# Side-chain substitutions at a nanobody interface with a DUF1653 protein

## The covered surface

The surface that the nanobody covered on its target, a DUF1653 domain-containing protein from Pannonibacter, was assembled from an N-terminal loop, several strands, a short helical stretch and the C-terminal tail. It mixed exposed hydrophobic side chains with charged groups and accessible backbone. Every structure and binding outcome described here came from computational prediction, and none was measured.

Target sequence: MGAASLAGGLDPALRGSLWRHRKTQGVYRIVGRCRIEASGLHAFLYQGQDGTIWARPVDEFLDGRFERLTGEQDA

Starting nanobody sequence: EVQLVESGGGLVQAGGSLRLSCAASGFTVSSKAMDWYRQAPGKQRVVVASIYIDGSTNYSNSVKGRFTISRDNAKNTVYLQMNSLKPEDTAVYYCAAILLDEDTEYLTEYWGQGTQVTVSS

Here is the predicted structure of the unmutated complex.
């Protein structure tokens, strides 16, 4: 294991993946992971088309409110 | 330890059906988002079906209406029912889960070994 920090570590397959919010149809890119200090929960960091970076706990992000976009859909 | 073991692949004629299974250990399938990926020869691995923590599902356009992802929490297993198979569905199919390693805080997709599906014309 290299000297690089594992804090905030995120699998390259997840970094850059595109997700659509089911209710709003907004498309977001996962750009990172953080830990929320107040709760201790791990969160995805995801960026909308206007450049805003949002944070949401991982299990909340994955509860069904977002759907992962696939390359086959857009090809 | 986390393990994902896919099974149920094989050779099938076009128009046929197969059911893939992904037996999980080391975590509870209902508490995580689960995906089926496939990788066709010479192509990149892509997501074809997903089931989220609340049980909602999503499919790629190429399989929508033909494939159904489901889970059986008592068996800790995720399924992919594949109907109306086409030669273009020929690929290795992988089960995956997004998991956090609590010791390293590394968030990753864990993958099974894959199961081959071959659809002949």
């Amino acid at each position: 294991m290299g000297a690089a920090s594992l804090a905030g570590g995120l699998d390259p397959a997840l970094r850059g993946s595109l997700w659509r919010h089911r209710k709003t149809q907004g498309v977001y890119r996962i750009v990172g992971r953080c830990r929320i200090e107040a709760s201790g929960l791990h969160a995805f960091l995801y960026q909308g088309q206007d450049g805003t970076i949002w944070a949401r706990p991982v299990d909340e992000f994955l509860d069904g409110r977002f759907e992962r976009l696939t390359g086959e859909q857009d090809a | 330890e986390v393990q994902l073991v896919e099974s149920g692949g094989g050779l099938v004629q076009a128009g046929g059906s197969l059911r893939l299974s992904c037996a999980a250990s080391g975590f509870t399938v209902s508490s995580k988002a689960m995906d089926w990926y496939r990788q066709a020869p010479g192509k990149q691995r892509v997501v074809v079906a997903s089931i989220y923590i609340d049980g909602s599902t999503n499919y790629s356009n190429s399989v929508k209406g033909r494939f159904t992802i489901s889970r059986d929490n008592a068996k800790n297993t995720v399924y992919l029912q594949m109907n109306s198979l086409k030669p273009e569905d020929t690929a290795v199919y992988y089960c995956a889960a997004i998991l956090l390693d609590e010791d390293t805080e590394y968030l990753t997709e864990y993958w099974g070994q894959g199961t081959q599906v071959t659809v002949s014309s």

Residues were numbered sequentially along each chain, without an antibody numbering scheme. In the starting model, CDR3 lay across the target's G9–L14 loop and reached target R33, H42, F44 and V58. CDR2 met the target around L62 and D63, while the framework faced target R68, T70 and E72. Each mutant was made from, and compared with, the best design at that point, termed the template.

## The CDR loops around the site

The predicted outcome of I53F was a loss of affinity. In the template, this CDR2 isoleucine rested against target D59 and L62 and formed a backbone hydrogen bond with L62. The mutant could not be placed reliably on the target, so its contacts were unknown. Phenylalanine preserves hydrophobicity, but its broad, rigid ring may have fitted poorly where the two backbones approached closely. I53 was retained.

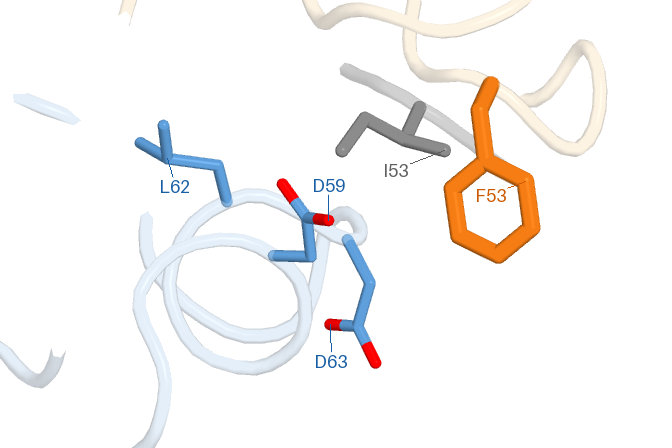
I53F beside target D59, L62 and D63, with the old side chain in gray, the new one in orange and target residues in blue. Dashes in these pictures mark polar contacts in a single prediction; the description keeps to bonds found in a majority of the models.

For the Y106V mutant, binding was expected to be stronger than the template's. The CDR3 tyrosine had lain against target G9, L10 and D11, and valine kept the contacts with G9 and L10. Elsewhere, binder V46 and V47 gained contacts with target T70, and binder S56 formed a hydrogen bond to target R22. Binder D35 lost its salt bridge to target R68, and binder Y52 lost its contacts with target W19 and R68. A smaller side chain may have let the whole nanobody settle differently. Y106V became the template.

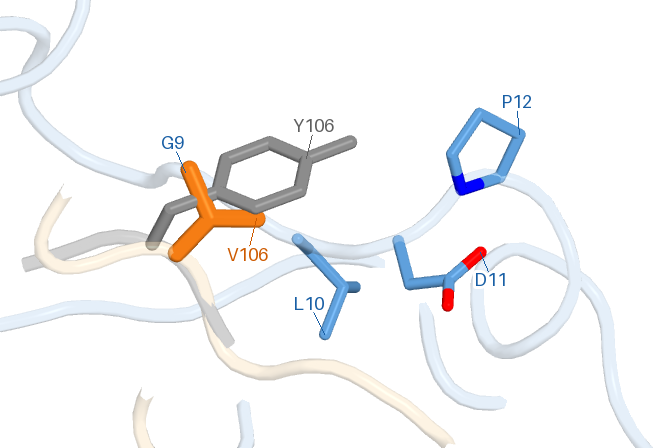
Y106V alongside target G9, L10, D11 and P12.

For K32Y, computed affinity fell sharply relative to the template. The CDR1 lysine had only grazed target D59, and tyrosine found no persistent partner. Removing a positive charge near an aspartate could have weakened electrostatic attraction, but so marginal a contact did not explain the size of the loss. The substitution was discarded.

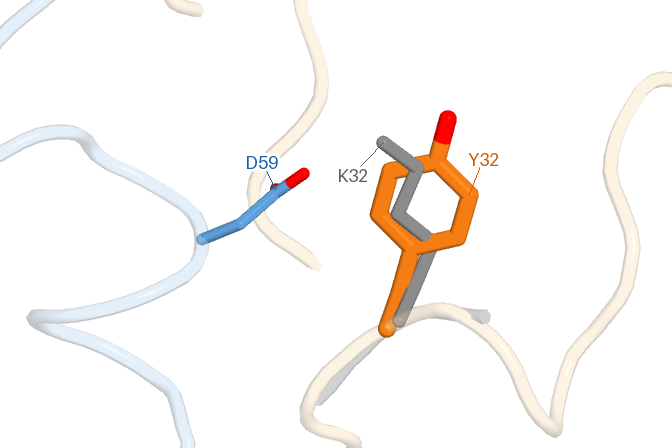
K32Y near target D59.

The modelled effect of E105G on binding was strongly unfavorable. This CDR3 glutamate had made only fleeting contact with target G9, R33 and R35. Glycine gained a backbone hydrogen bond to R33, but binder V106 and E109 lost their packing against target L10 and L14, respectively, and binder V46 left target T70. Glycine widens the range of backbone conformations, and in this template it may have unsettled the adjoining loop. E105 stayed in place.

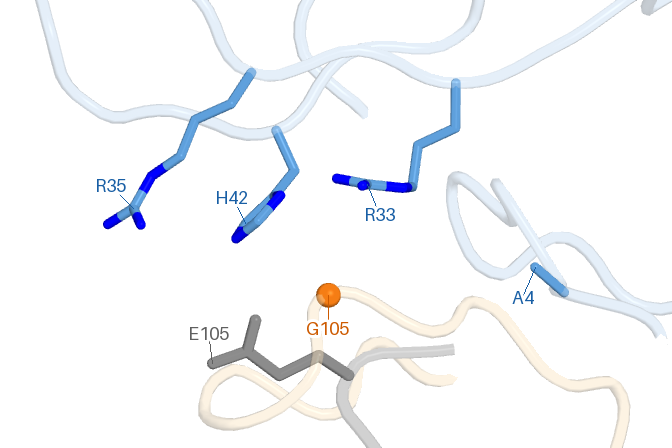
E105G with target A4, R33, R35 and H42.

D54S/T57D yielded a binder predicted to be about equivalent to the template. Both CDR2 positions kept their backbone hydrogen bonds, from 54 to target D63 and from 57 to target R22. Serine replaced the aspartate's packing against D63 with a hydrogen bond to that residue's backbone. Meanwhile, binder S56 lost its bond to target R22, and binder N58 its packing against target E67. Reliance on main-chain atoms could explain the tolerance, although opposing effects might also have cancelled. The template was unchanged.

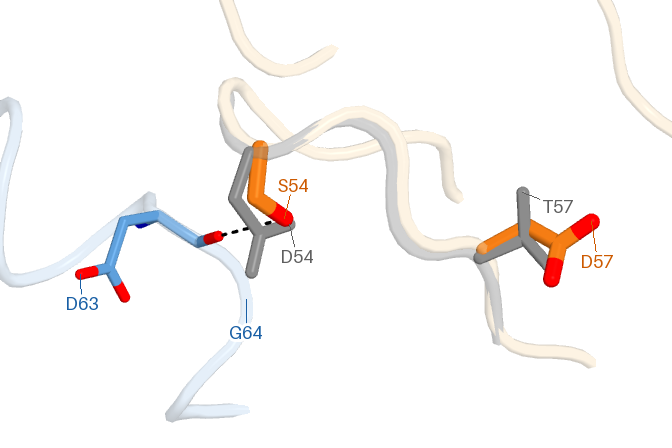
D54S/T57D with target D63 and G64.

## CDR3 along the target's strands and N-terminal loop

L100Q was a heavy loser in predicted binding. The CDR3 leucine had packed against H42 on a target strand, whereas the mutant gave no dependable bound arrangement. Glutamine is of broadly similar size but ends in an amide that is costly to remove from water, which suggested that a nonpolar surface suited this position. It was not carried forward.

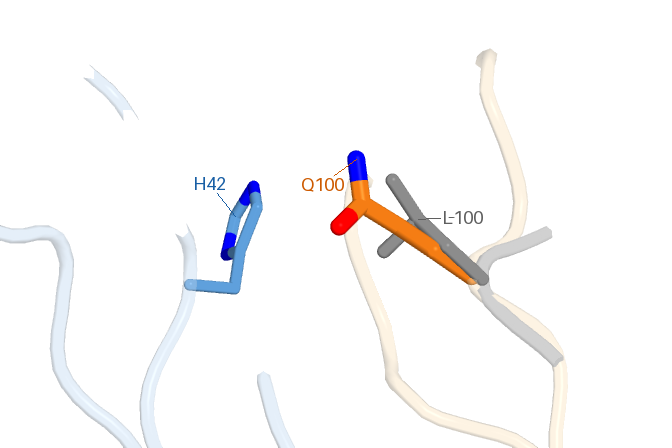
L100Q next to target H42.

The prediction for T108Q/E109D was a large loss of affinity. Binder T108 had scarcely reached target D11 and L14, and glutamine now packed against D11. At position 109, aspartate kept the glutamate's contact with L14 and its salt bridge to target R68, but the backbone hydrogen bond to D11 disappeared. Binder V46 and V47 also lost contacts with target T70, although binder E105 gained a backbone bond to target R33. The shorter acid may have displaced the loop in reaching R68, but neither substitution could be blamed individually. Both were dropped.

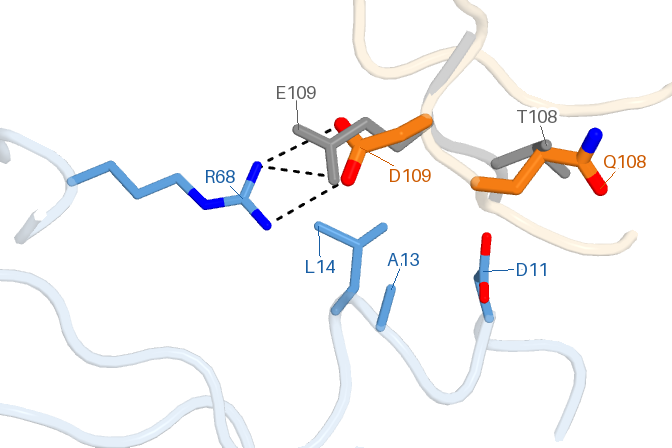
T108Q/E109D among target D11, A13, L14 and R68.

The E105P mutant was expected to bind far more weakly than the template. Proline packed against target H42 in place of the glutamate's glancing contacts with target G9, R33 and R35, and no losses appeared elsewhere. The contacts therefore did not account for the result. Proline restricts backbone geometry and removes an amide hydrogen, either of which might have strained CDR3. The template was kept.

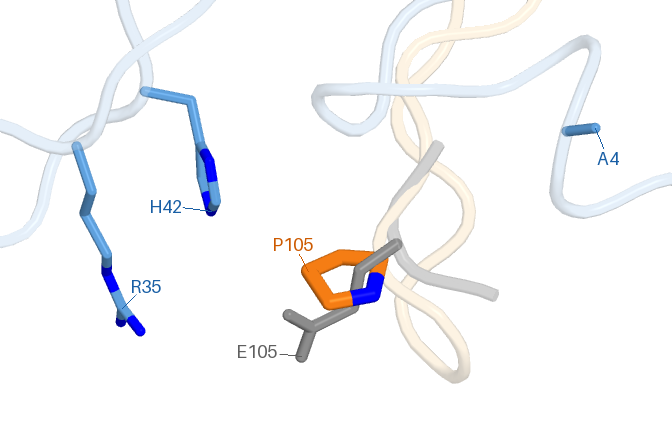
E105P near target A4, R35 and H42.

With L100Y, predicted affinity dropped far below that of the template. Tyrosine still lay against target H42, as leucine had, but binder V46 and V47 lost contacts with target T70, and binder N58 lost its hydrogen bond to target E67. These distant changes suggested that accommodating the larger ring had shifted the nanobody on the target. Leucine was again retained.

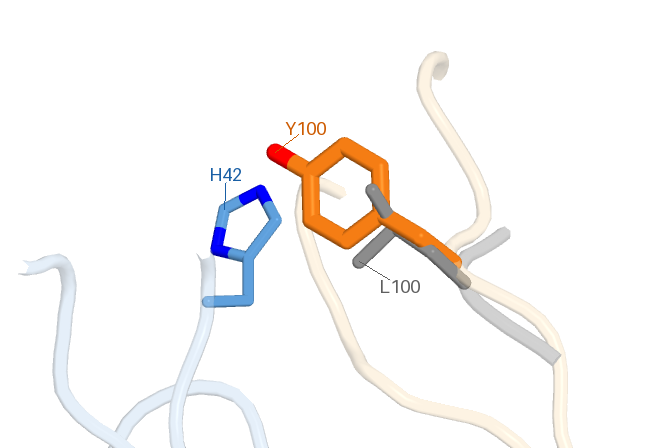
L100Y beside target H42.

## The patch around target L10, F44 and V58

The computed effect of N58S/L107G on binding was severely unfavorable. In CDR2, N58 had contacted target R22 and E67 and formed a hydrogen bond to the latter. In CDR3, L107 had paired its backbone with target G9 and D11 while its side chain sat among target L10, R33, F44 and V58. No trustworthy complex emerged for the mutant. Loss of the leucine's hydrophobic packing was a plausible cause, though it could not be separated from the change at 58. Neither substitution was kept.

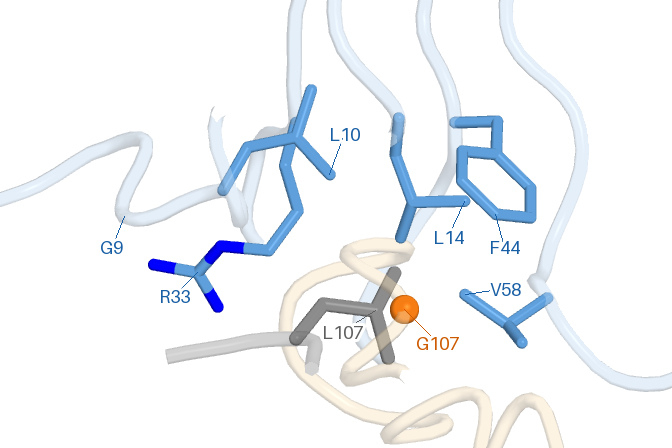
L107G, with the mutant laid onto the template's pose, among target G9, L10, L14, R33, F44 and V58.

L107I, applied to the template, yielded a tighter predicted binder. Isoleucine preserved the backbone bonds to target G9 and D11 and the packing against target L10, R33, F44 and V58. Binder E105 gained a backbone bond to R33, while binder N58 lost its packing against target E67. Since the partners of position 107 were unchanged, the advantage probably lay in shape. Isoleucine branches closer to the main chain and favors extended conformations, which may have suited the backbone pairing. The template now carried Y106V/L107I.

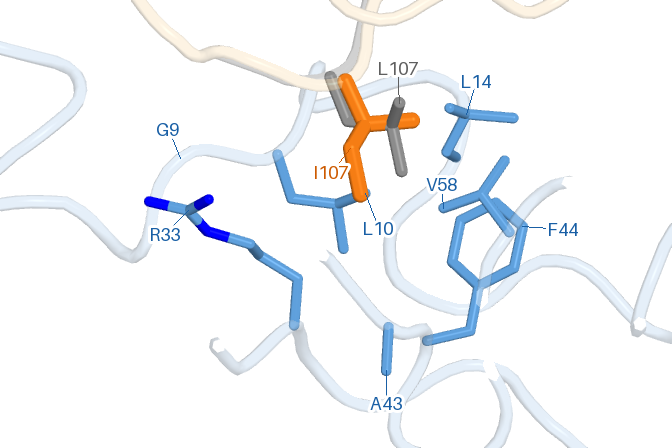
L107I surrounded by target G9, L10, L14, R33, A43, F44 and V58.

For V106L/I107L, the predicted outcome was reduced affinity. Leucine at 106 touched target G9 and L10 as valine had, position 107 kept all its partners, and binder N58 regained its packing against target E67. The contacts thus offered no evident cause. Restoring leucine at 107 undid the preceding gain and might alone have explained the decline, leaving the effect of V106L unresolved. The template stood.

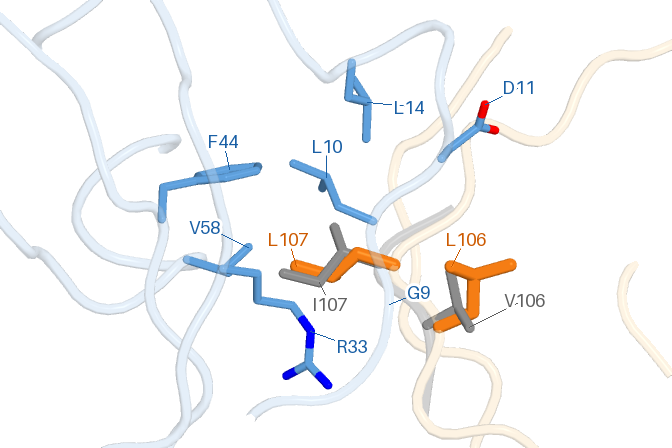
V106L/I107L with target G9, L10, D11, L14, R33, F44 and V58.

Binding of E105L/I107A was expected to be much weaker than the template's. Binder E105 had contacted target H42 and bonded through its backbone to target R33, while I107 had covered the neighboring hydrophobic patch. The mutant's position on the target was too uncertain for contacts to be assigned. It both exchanged a charge for a hydrophobic group and shortened a well-packed side chain, and this comparison alone could not distinguish their effects. It was set aside.

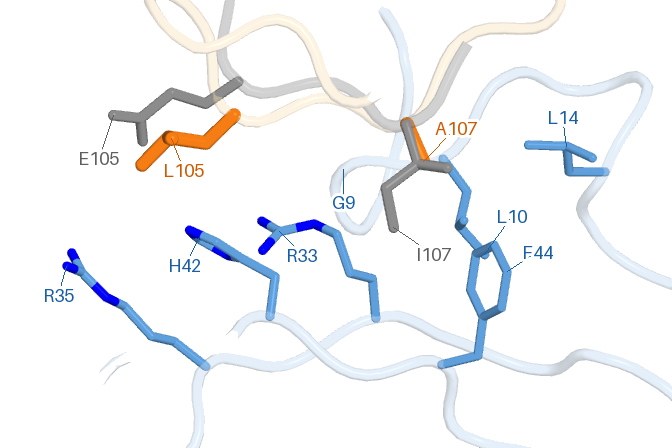
E105L/I107A with target G9, L10, L14, R33, R35, H42 and F44.

For I107A alone, modelled affinity also fell steeply, and again no reliable complex formed. Alanine has the backbone groups needed to pair with target G9 and D11, but its methyl group probably could not span target L10, F44 and V58 as isoleucine had. This truncation was enough to produce a large predicted loss without E105L, and it implied that the backbone pairing needed hydrophobic support. I107 was retained.

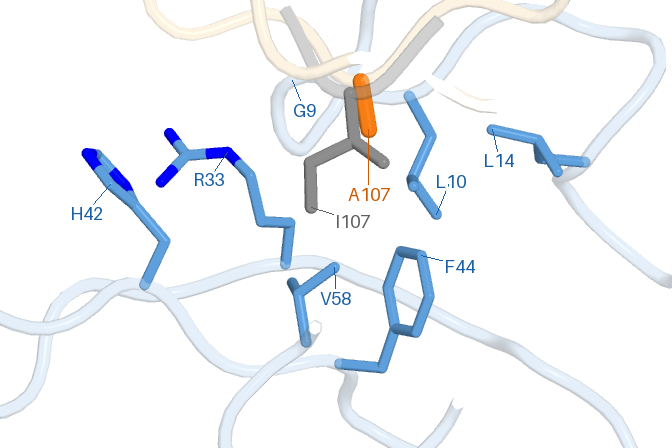
I107A facing target G9, L10, L14, R33, H42, F44 and V58.

## The CDR2 face and the flanks of CDR3

Y52T had a strongly unfavorable effect on predicted binding. The CDR2 tyrosine had lain against target R22 and G64, whereas threonine reached only G64. Binder S56 also lost its hydrogen bond to R22, and new packing of binder A33 against target L62 and binder N58 against target E67 did not compensate. The aromatic ring may have filled space between CDR2 and the target that a short, branched side chain could not. Y52 remained.

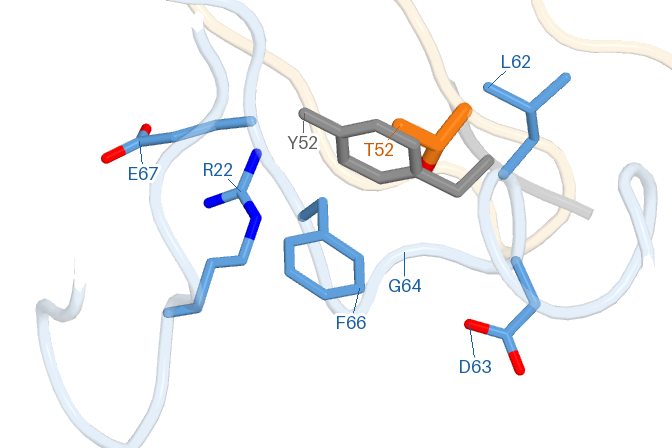
Y52T near target R22, L62, D63, G64, F66 and E67.

L100H produced a binder modelled as looser than the template. Histidine kept the leucine's contact with target H42 and added one with target V58. Binder E105 gained a salt bridge to target R33, but binder V106 lost its packing against target L10. Taken with the glutamine and tyrosine mutants, this suggested that position 100 preferred a moderately sized aliphatic group to a polar or aromatic one, even when the replacement reached further across the target. Histidine was not adopted.

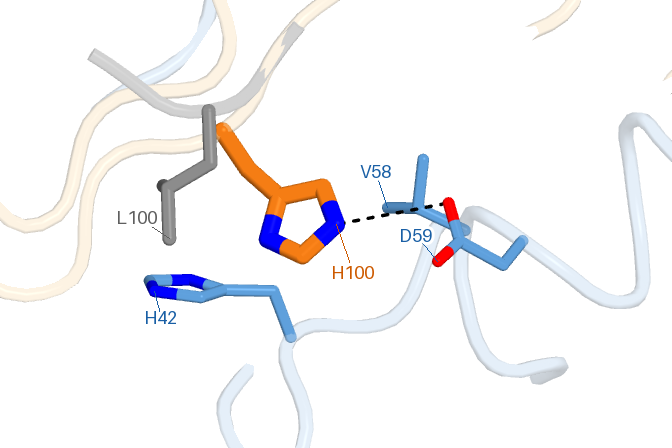
L100H beside target H42, V58 and D59.

I98G lost to the template by a wide margin in computed binding. Near the start of CDR3, the isoleucine had rested against target L14, W19 and L62, joining hydrophobic residues from a loop, a strand and a helix. With glycine, the nanobody found no well-defined placement. Removing the side chain probably left a gap over this surface and may also have loosened the base of the loop. The template kept I98.

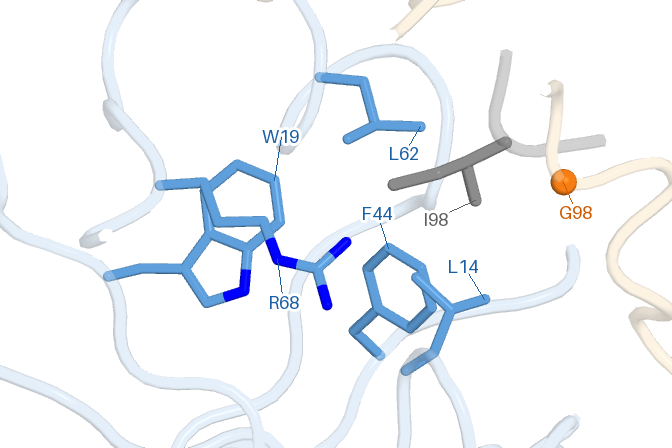
I98G among target L14, W19, F44, L62 and R68.

The predicted result of E109I was a loss of affinity. Isoleucine kept the backbone bond to target D11 and packed against D11 and target L14, but it could not reproduce the salt bridge to target R68. Binder V46 and V47 lost contacts with target T70, binder Y52 exchanged target R22 for E67 and R68, and binder A33 reached target L62. The charge pair therefore appeared useful, although T108Q/E109D had shown that keeping it was not sufficient. Glutamate was retained.

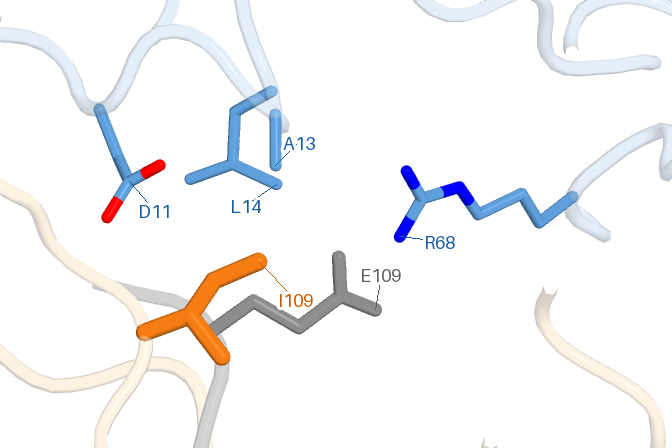
E109I with target D11, A13, L14 and R68.

For E105G/V106A, binding was expected to be stronger than the template's. Glycine kept the backbone bond to target R33 but gave up the glutamate's contact with target H42. Alanine only brushed target G9, where valine had packed against G9 and L10. Binder L100 gained contact with target V58, while binder K32 lost a salt bridge to target D59 and binder Y52 its packing against target R22.

E105G had been strongly unfavorable in the prediction with V106 and L107 as neighbors, so its effect appeared to depend on context. Adjacent small residues may have let the loop settle around I107 and L100. Because V106A was not examined alone and position 107 also differed between the two backgrounds, neither substitution could take sole credit. Both were carried forward.

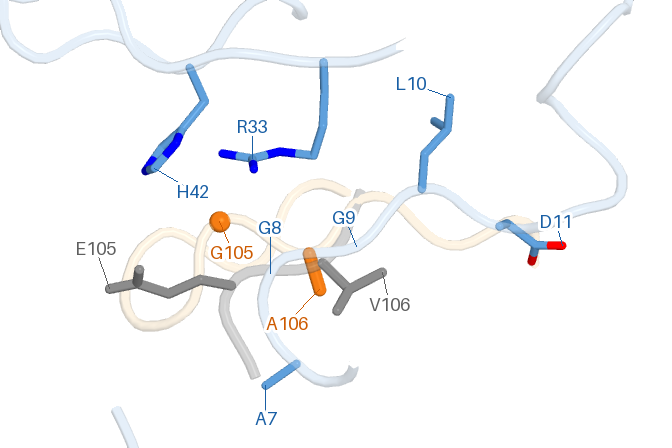
E105G/V106A alongside target A7, G8, G9, L10, D11, R33 and H42.

## The interface as a whole

The best design differed from the starting nanobody by E105G/Y106A/L107I, all within CDR3. It was predicted to bind far better than the start, and its interface was modelled with confidence.

Final nanobody sequence: EVQLVESGGGLVQAGGSLRLSCAASGFTVSSKAMDWYRQAPGKQRVVVASIYIDGSTNYSNSVKGRFTISRDNAKNTVYLQMNSLKPEDTAVYYCAAILLDEDTGAITEYWGQGTQVTVSS

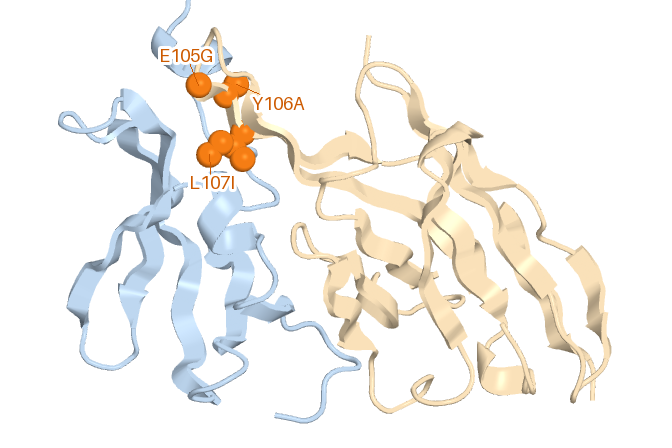
The final complex, with the target in pale blue, the binder in pale orange and the side chains that differ from the start as orange spheres.

The predictions favored a CDR3 that combined aliphatic packing with backbone hydrogen bonds. Binder position 107 paired with target G9 and D11 and covered target L10, F44 and V58, with isoleucine preferred to leucine and far preferred to alanine. Binder I98 covered target L14, W19 and L62, and binder L100 met target H42 and V58. Glutamate at 109 linked target D11 and R68. In CDR2, the models favored an aromatic residue at 52 and isoleucine at 53, while tolerating the paired polar changes at 54 and 57. Framework contacts with target R68, T70 and E72 completed the interface but were not tested directly.

The changes to avoid, on these predictions, were truncation at binder positions 52, 98 or 107, aromatic replacements at 32, 53 or 100, polar groups at 100, proline at 105 and loss of the glutamate at 109. Small residues were favored at 105 and 106 when introduced together beside I107, a combination best treated as a unit.